Interviewer: The binder covers a surface of strands and loops on a tail protein known from metagenomes. What is that surface like?

The target: MSPYSRETTKSIAAENTFSDKMKLHGKFVFRLRGTWSATVVLQRSEDEGTTWDDVDSYAANTVLVGEEIERGIYYRFGVKTGGYTSGTVAGRLSQ

The starting design, a 63-residue minibinder: MNVEDVPVTPEELNDFLNRLADTDPALLIRLMPPGKKGETPEETAGENYPKLVFELRRRKLAA

Predicted starting complex, target first:
């Protein structure tokens, strides 16, 4: 049994590529793995995925705990247009 | 060997965090406050860093 209630994952090997959005509240884990060169952004939406704000960006593998205190908030991660150089990013956002 | 004598490298610490993310996220969350861009695991853990390193050392010693 997975220790997480839910997750969204994405293998990213191109620009303008994002994970499915996930509604989350409270503590969550964000992980990037793989051999890659890119700028990965973690994004947050207050309007159910219509518009997205960049929370942070990552240029290397990471394991990070985040926290969202507001309800009704969605997250996703991805690589923007112009942000991809090479390799495959194995990303996971979970709680 | 005492726990405090067990060496820990930055690579081992990152591997440990990855393992906790898969096997014991409750412990990961307890030891690692919400992180900020550009921080090392040591910086993110802050005052929890001794506990994080102790857990890794304890597990290495038991292995």
């Amino acid at each position: 049994m997975s220790p997480y209630s839910r997750e969204t994952t994405k293998s990213i090997a191109a620009e303008n590529t994002f994970s499915d959005k996930m509604k989350l509240h409270g503590k969550f884990v964000f992980r990037l793995r793989g051999t890659w060169s890119a700028t990965v952004v973690l994004q947050r939406s207050e309007d159910e995925g219509t518009t997205w704000d960049d929370v942070d960006s990552y240029a290397a593998n990471t394991v990070l705990v985040g926290e969202e205190i507001e309800r009704g908030i969605y997250y996703r991660f991805g690589v923007k247009t112009g942000g991809y150089t090479s390799g495959t990013v194995a990303g996971r956002l979970s709680q | 060997m005492n726990v405090e004598d067990v060496p820990v490298t930055p690579e081992e610490l990152n591997d440990f965090l990855n393992r906790l993310a898969d096997t014991d996220p409750a412990l990961l969350i307890r030891l690692m406050p919400p992180g900020k861009k550009g921080e090392t695991p040591e910086e993110t853990a802050g005052e929890n860093y001794p506990k994080l390193v102790f857990e890794l050392r304890r597990r290495k010693l038991a292995a």

Designer: The target offers a nonpolar patch of V29, V63 and V65, with basic R31, R33 and R92 to one side and K27, D56 and E67 toward the binder's loop. All structures and binding effects here are inferred by computation, not observed.

Interviewer: The first round is D22Y. The binder's D22, in helix 1, forms salt bridges with the target's R31 and R92. What happens?

Designer: The modelled interface deteriorates sharply, and no reliable pose emerges. Tyrosine is bulky and neutral, so it probably cannot replace a carboxylate between arginines.

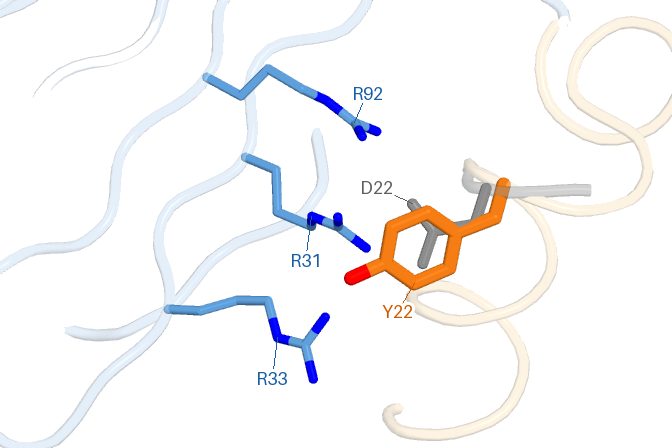
D22Y laid onto the earlier design's pose near R31, R33 and R92, with the old side chain gray, the new one orange and target residues blue. Each close-up shows one of several predicted models, with close polar atoms joined by dashes; only those that persist from model to model count as bonds in the text.

Interviewer: What about D22W with P34V? The binder's P34, in a loop, rests against the target's K27, G66 and E67.

Designer: The pair is predicted to weaken binding greatly, again leaving the pose uncertain. Losing the aspartate may be enough to explain it, but the effects cannot be separated.

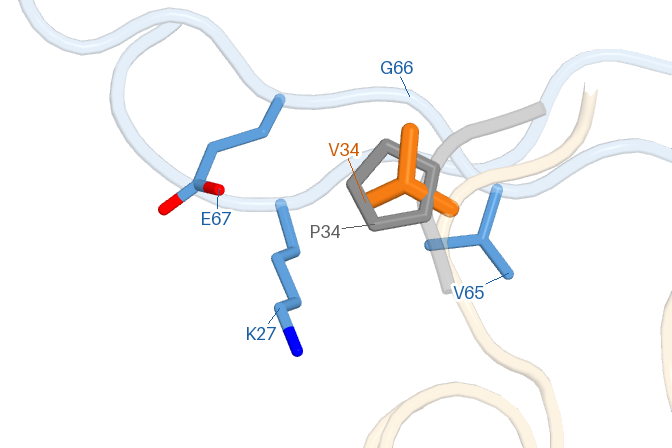
P34V beside the target's K27, V65, G66 and E67.

Interviewer: And P34D alone, at that same spot?

Designer: It is predicted to diminish binding. Aspartate pairs with the target's K27 but also sits near its negative E67. Repulsion and the loss of proline's packing probably outweigh the new salt bridge.

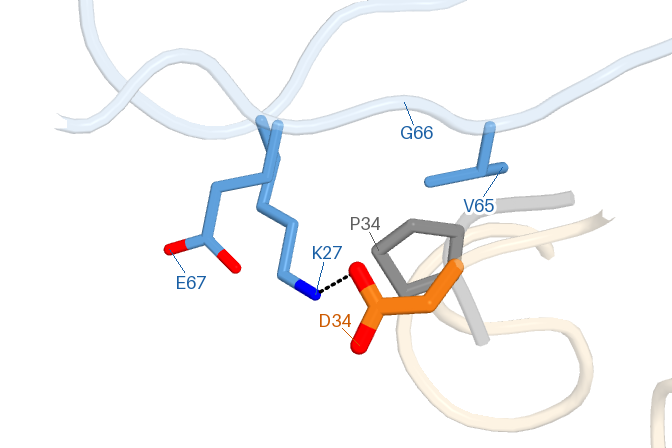
P34D with the target's K27, V65, G66 and E67.

Interviewer: L28M comes with K37Q. In helix 2, L28 lies on the target's V29 and V65, while the loop's K37 touches its D56 and hydrogen-bonds to S57.

Designer: The modelled interface deteriorates. Methionine spreads onto the target's V63 and L64, while glutamine leaves D56 and S57 for Y58. Those lost contacts may matter, though neither substitution is isolated.

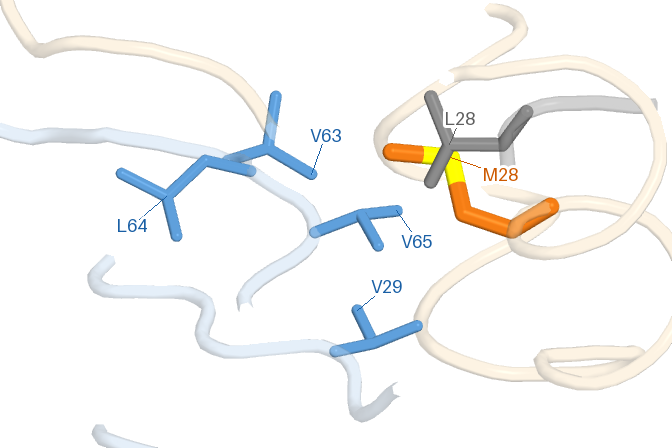
L28M among the target's V29, V63, L64 and V65.

Interviewer: How does P34A fare, replacing the proline against the target's K27, G66 and E67?

Designer: Predicted binding weakens. Alanine reaches only G66. With no added charge to blame, this suggests that proline's ring contributes packing, loop stiffness or both.

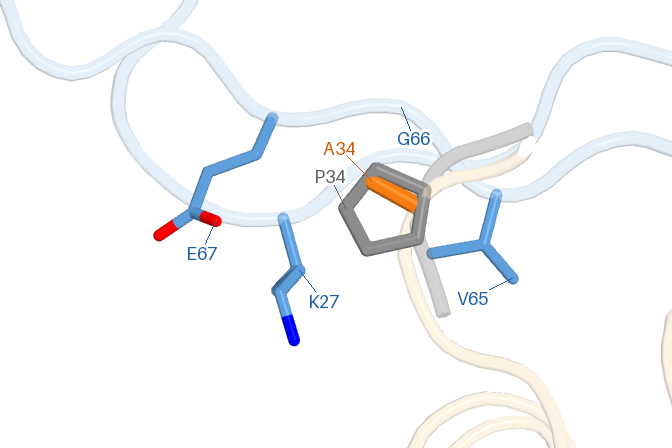
P34A near the target's K27, V65, G66 and E67.

Interviewer: Next is N18Q in helix 1. N18 touches the target's V63, and its backbone hydrogen-bonds to R31.

Designer: The modelled interface improves, making this the best design so far. Glutamine keeps V63 and bonds to the backbone of the target's L32, probably thanks to its extra methylene. The binder's D22 also gains the target's R33, and L28 gains V63.

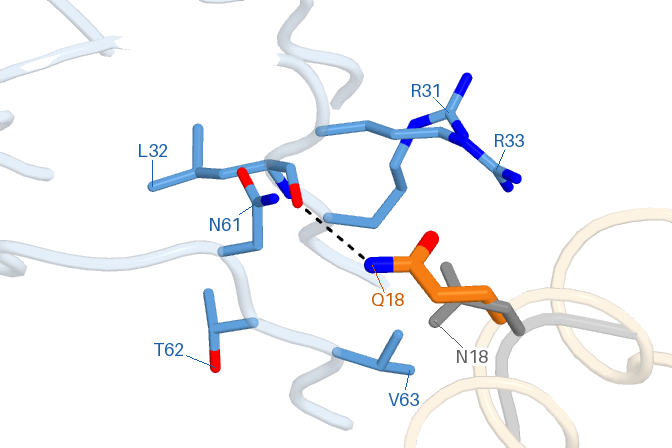
N18Q beside the target's R31, L32, T62 and V63.

Interviewer: On that design, K37 has a salt bridge with the target's D56 and a hydrogen bond to S57. What does K37P do?

Designer: Predicted binding is essentially unchanged, so lysine stays. Proline lies against the target's D56 and Y58, and that packing may offset the lost polar bonds.

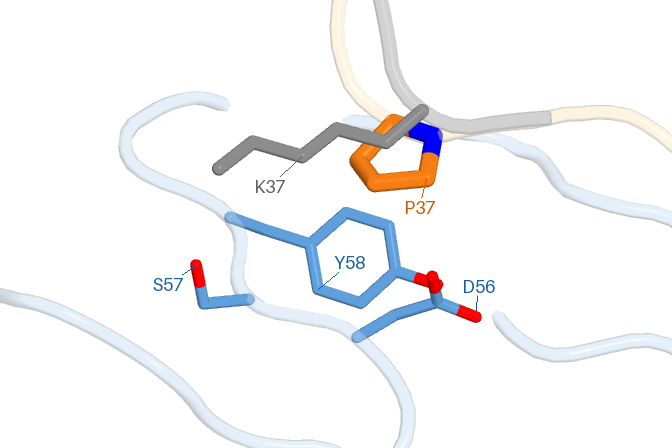
K37P with the target's D56, S57 and Y58.

Interviewer: And D22T, where the aspartate now pairs with the target's R31, R33 and R92?

Designer: That is predicted to diminish binding. Threonine manages a hydrogen bond to R92, apparently a poor substitute for a charge that engages the whole cluster.

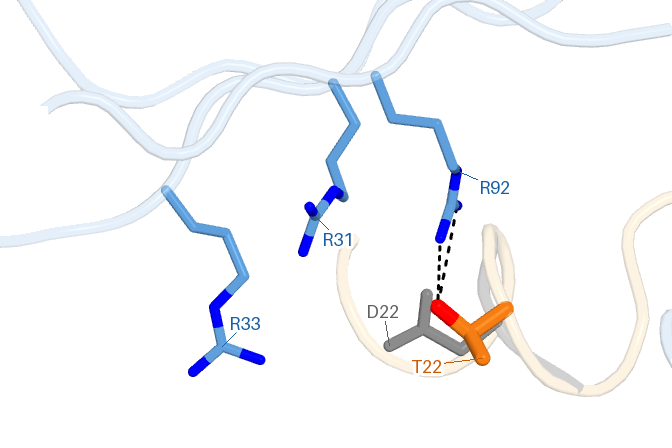
D22T facing the target's R31, R33 and R92.

Interviewer: This round combines R19E in helix 1 with E39L in the loop. Neither original residue contacts the target steadily.

Designer: Together they are predicted to boost binding, and both carry forward. The new residues make no steady contact either, so contacts don't explain the gain.

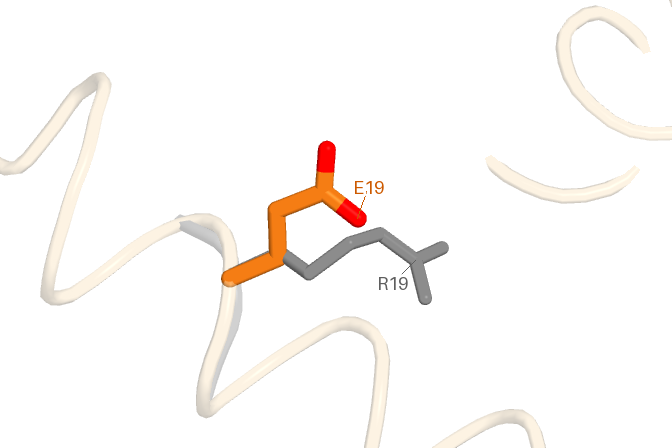
R19E, with no target residue close enough to draw.

Interviewer: What of P25E with K37L? P25, in helix 2, sits against the target's P3 and Y4, and K37 pairs with its D56.

Designer: The modelled interface deteriorates badly. Glutamate engages the target's V29, R92 and S94 instead, and leucine merely touches D56. The binder's A21 loses its backbone bond to Y4. Losing the grip on that target loop is a plausible cause, though leucine may contribute.

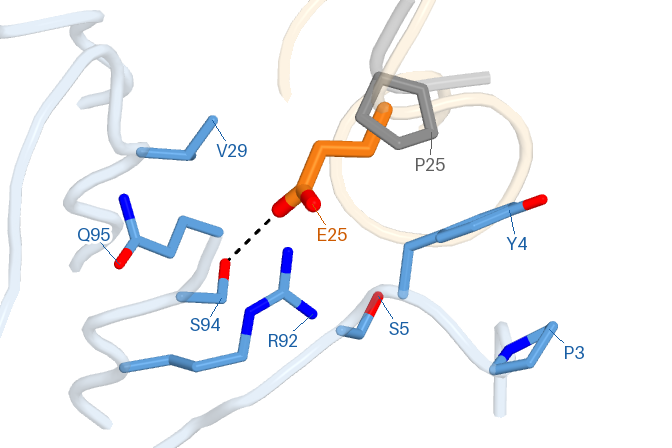
P25E near the target's P3, Y4, V29, R92 and S94.

Interviewer: Then Q18N restores asparagine. Q18 currently touches the target's V63 and hydrogen-bonds to R31 and the backbone of L32 and T62.

Designer: A large drop in binding is predicted. Asparagine keeps V63 and bonds to R31 through its own backbone, but loses L32 and T62. This supports the idea that reach matters.

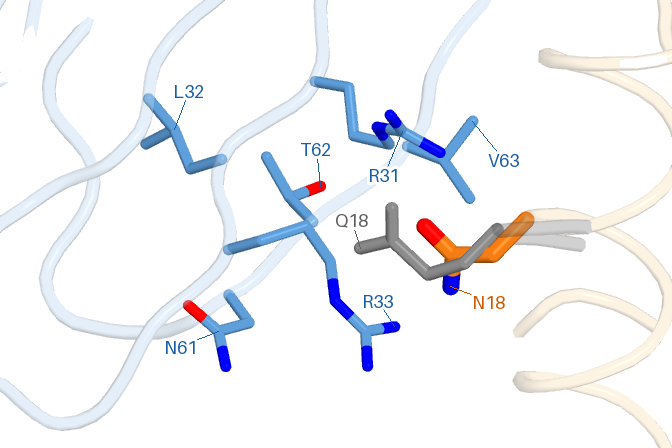
Q18N beside the target's R31, L32, T62 and V63.

Interviewer: How about D22S, against the target's R31, R33 and R92?

Designer: It is predicted to weaken binding severely. Serine only grazes R31 and R92, and the binder's Q18, A21 and P25 lose contacts too. The aspartate's charge seems to hold this whole region in place.

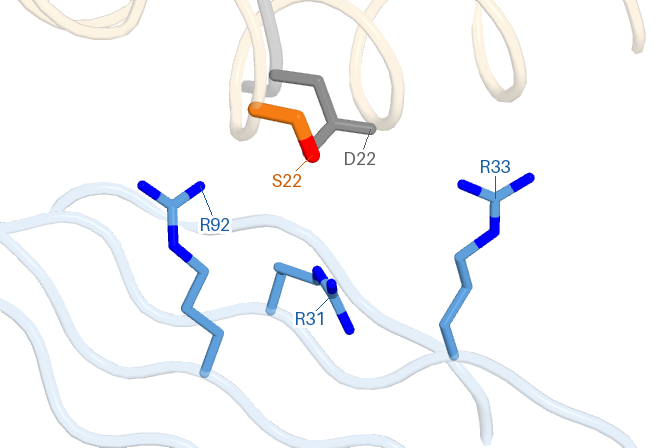
D22S facing the target's R31, R33 and R92.

Interviewer: And Q18W, replacing the glutamine bonded to the target's R31, L32 and T62?

Designer: Predicted binding falls steeply, with no dependable pose. Tryptophan's large ring probably cannot reproduce the hydrogen bonds of a slim amide.

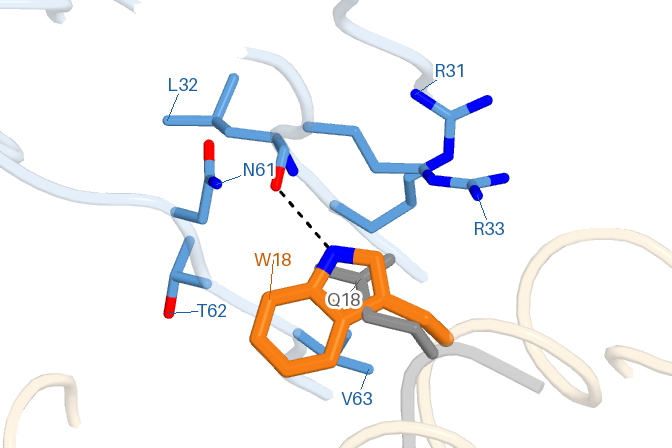
Q18W with the target's R31, L32, R33, T62 and V63.

Interviewer: The binder's M32, in the loop, only brushes the target's V65. What does M32R bring?

Designer: The modelled interface deteriorates greatly. Arginine bonds to the backbone of the target's V63, but the pose shifts, and the binder's Q18 and I29 lose T62 and V29, respectively. A charge may be hard to accommodate beside the valine patch.

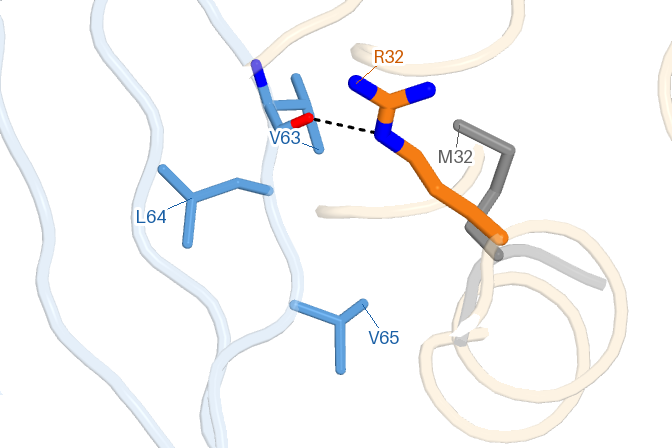
M32R near the target's V63, L64 and V65.

Interviewer: Now Q18W comes with I29T. Q18 has its hydrogen bonds, and I29, in helix 2, rests on the target's V29 and V65.

Designer: The combination is predicted to diminish binding greatly. Tryptophan spreads across the target's L32, R33 and N61 through V63, and threonine touches K27, F28 and V65. The binder shifts off the target's P3 and Y4, perhaps displaced by the ring. Since Q18W does poorly alone, threonine's part is unclear.

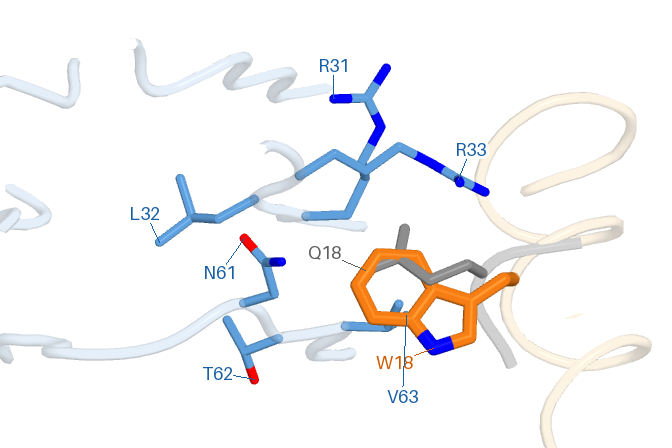
Q18W against the target's L32, R33, N61, T62 and V63.

Interviewer: What about D5E with Q18D? The binder's D5 lies in a loop without steady contact, while Q18 bonds to the target's R31, L32 and T62.

Designer: Predicted binding weakens markedly. The binder's E5 has no steady contact either. D18 gains salt bridges with the target's R31 and R33 but loses L32 and T62. Like asparagine, it may be too short, although D5E could also play a part.

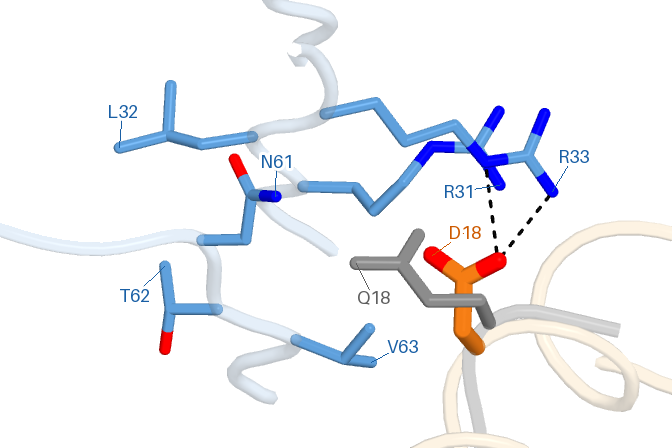
Q18D beside the target's R31, L32, R33 and V63.

Interviewer: And I29R, where isoleucine covers the target's V29 and V65?

Designer: The modelled interface suffers a large deterioration. Arginine touches the target's K27, V29 and Q95 but leaves V65, and contacts with R31, Y4 and P3 loosen elsewhere. A positive side chain probably suits neither the valines nor the neighboring lysine.

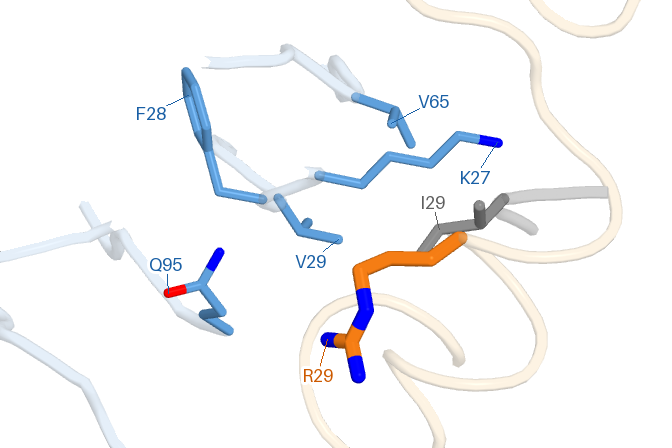
I29R among the target's K27, V29, V65 and Q95.

Interviewer: This round pairs D22E with P34K. D22 engages the target's arginine cluster, and P34 lies on its K27, V65, G66 and E67.

Designer: They are predicted to weaken binding substantially. Glutamate keeps only R31, and lysine hardly reaches V65. Side-chain length may matter alongside charge at position 22, but other replacements of P34 are costly by themselves, so the blame is uncertain.

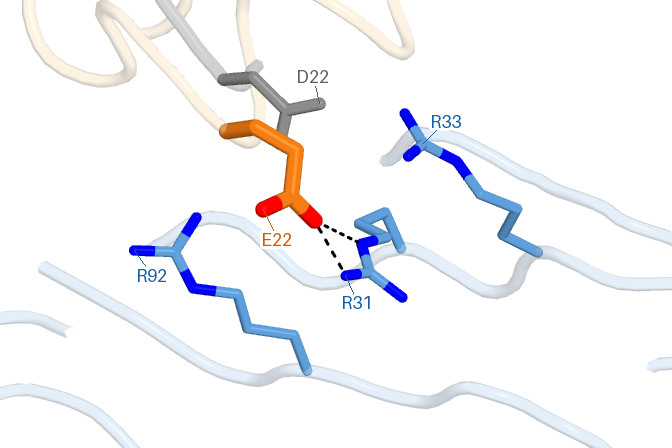
D22E facing the target's R31, R33 and R92.

Interviewer: What happens with K37H and K51E? K37 pairs with the target's D56, and K51, in helix 4, has no steady contact.

Designer: The pair is predicted to strengthen binding, and both are kept. Histidine lies against the target's D56 and Y58 and hydrogen-bonds to D56 and the backbone of S57, while E51 still has no steady contact. A ring that both packs and bonds may suit this spot, but K51E could share the credit.

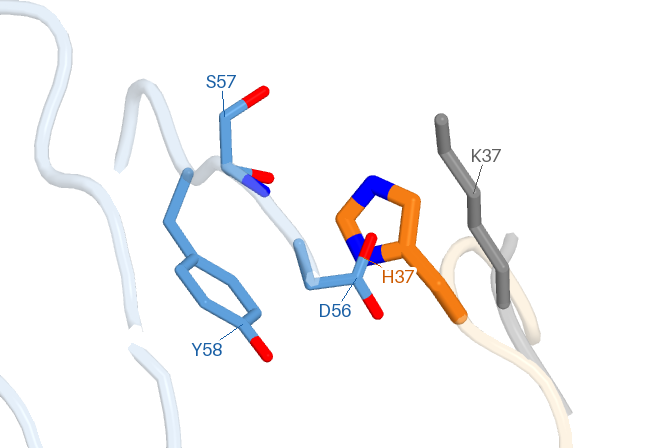
K37H with the target's D56, S57 and Y58.

Interviewer: Which design comes out best overall?

Designer: That one, carrying N18Q, R19E, K37H, E39L and K51E. Its modelled interface is confident and greatly improved over the start.

Its sequence: MNVEDVPVTPEELNDFLQELADTDPALLIRLMPPGKHGLTPEETAGENYPELVFELRRRKLAA

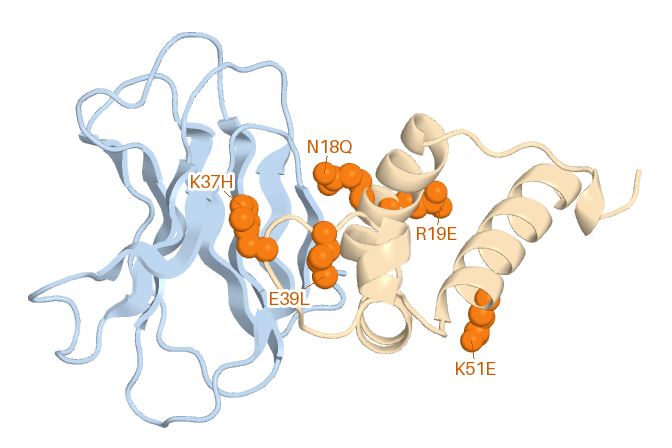
The final complex, with the target pale blue, the binder pale orange and side chains that differ from the start as orange spheres.

Interviewer: So what does this target want from a binder?

Designer: The predictions favor aspartate at binder position 22, facing the target's R31 and R92, and glutamine at 18, long enough to reach the backbone of its L32. They favor nonpolar L17, L28 and I29 over the target's valines, A21 and P25 against its Y4 loop, and proline at 34 against K27 and V65 through E67. Position 37 is more flexible: lysine and proline fare alike, and the best design has histidine.

They disfavor neutral replacements at 22, shorter or much bulkier residues at 18, arginine at 29 or 32, and giving up P34. A new salt bridge does not guarantee better predicted binding, especially when it costs existing packing or backbone hydrogen bonds.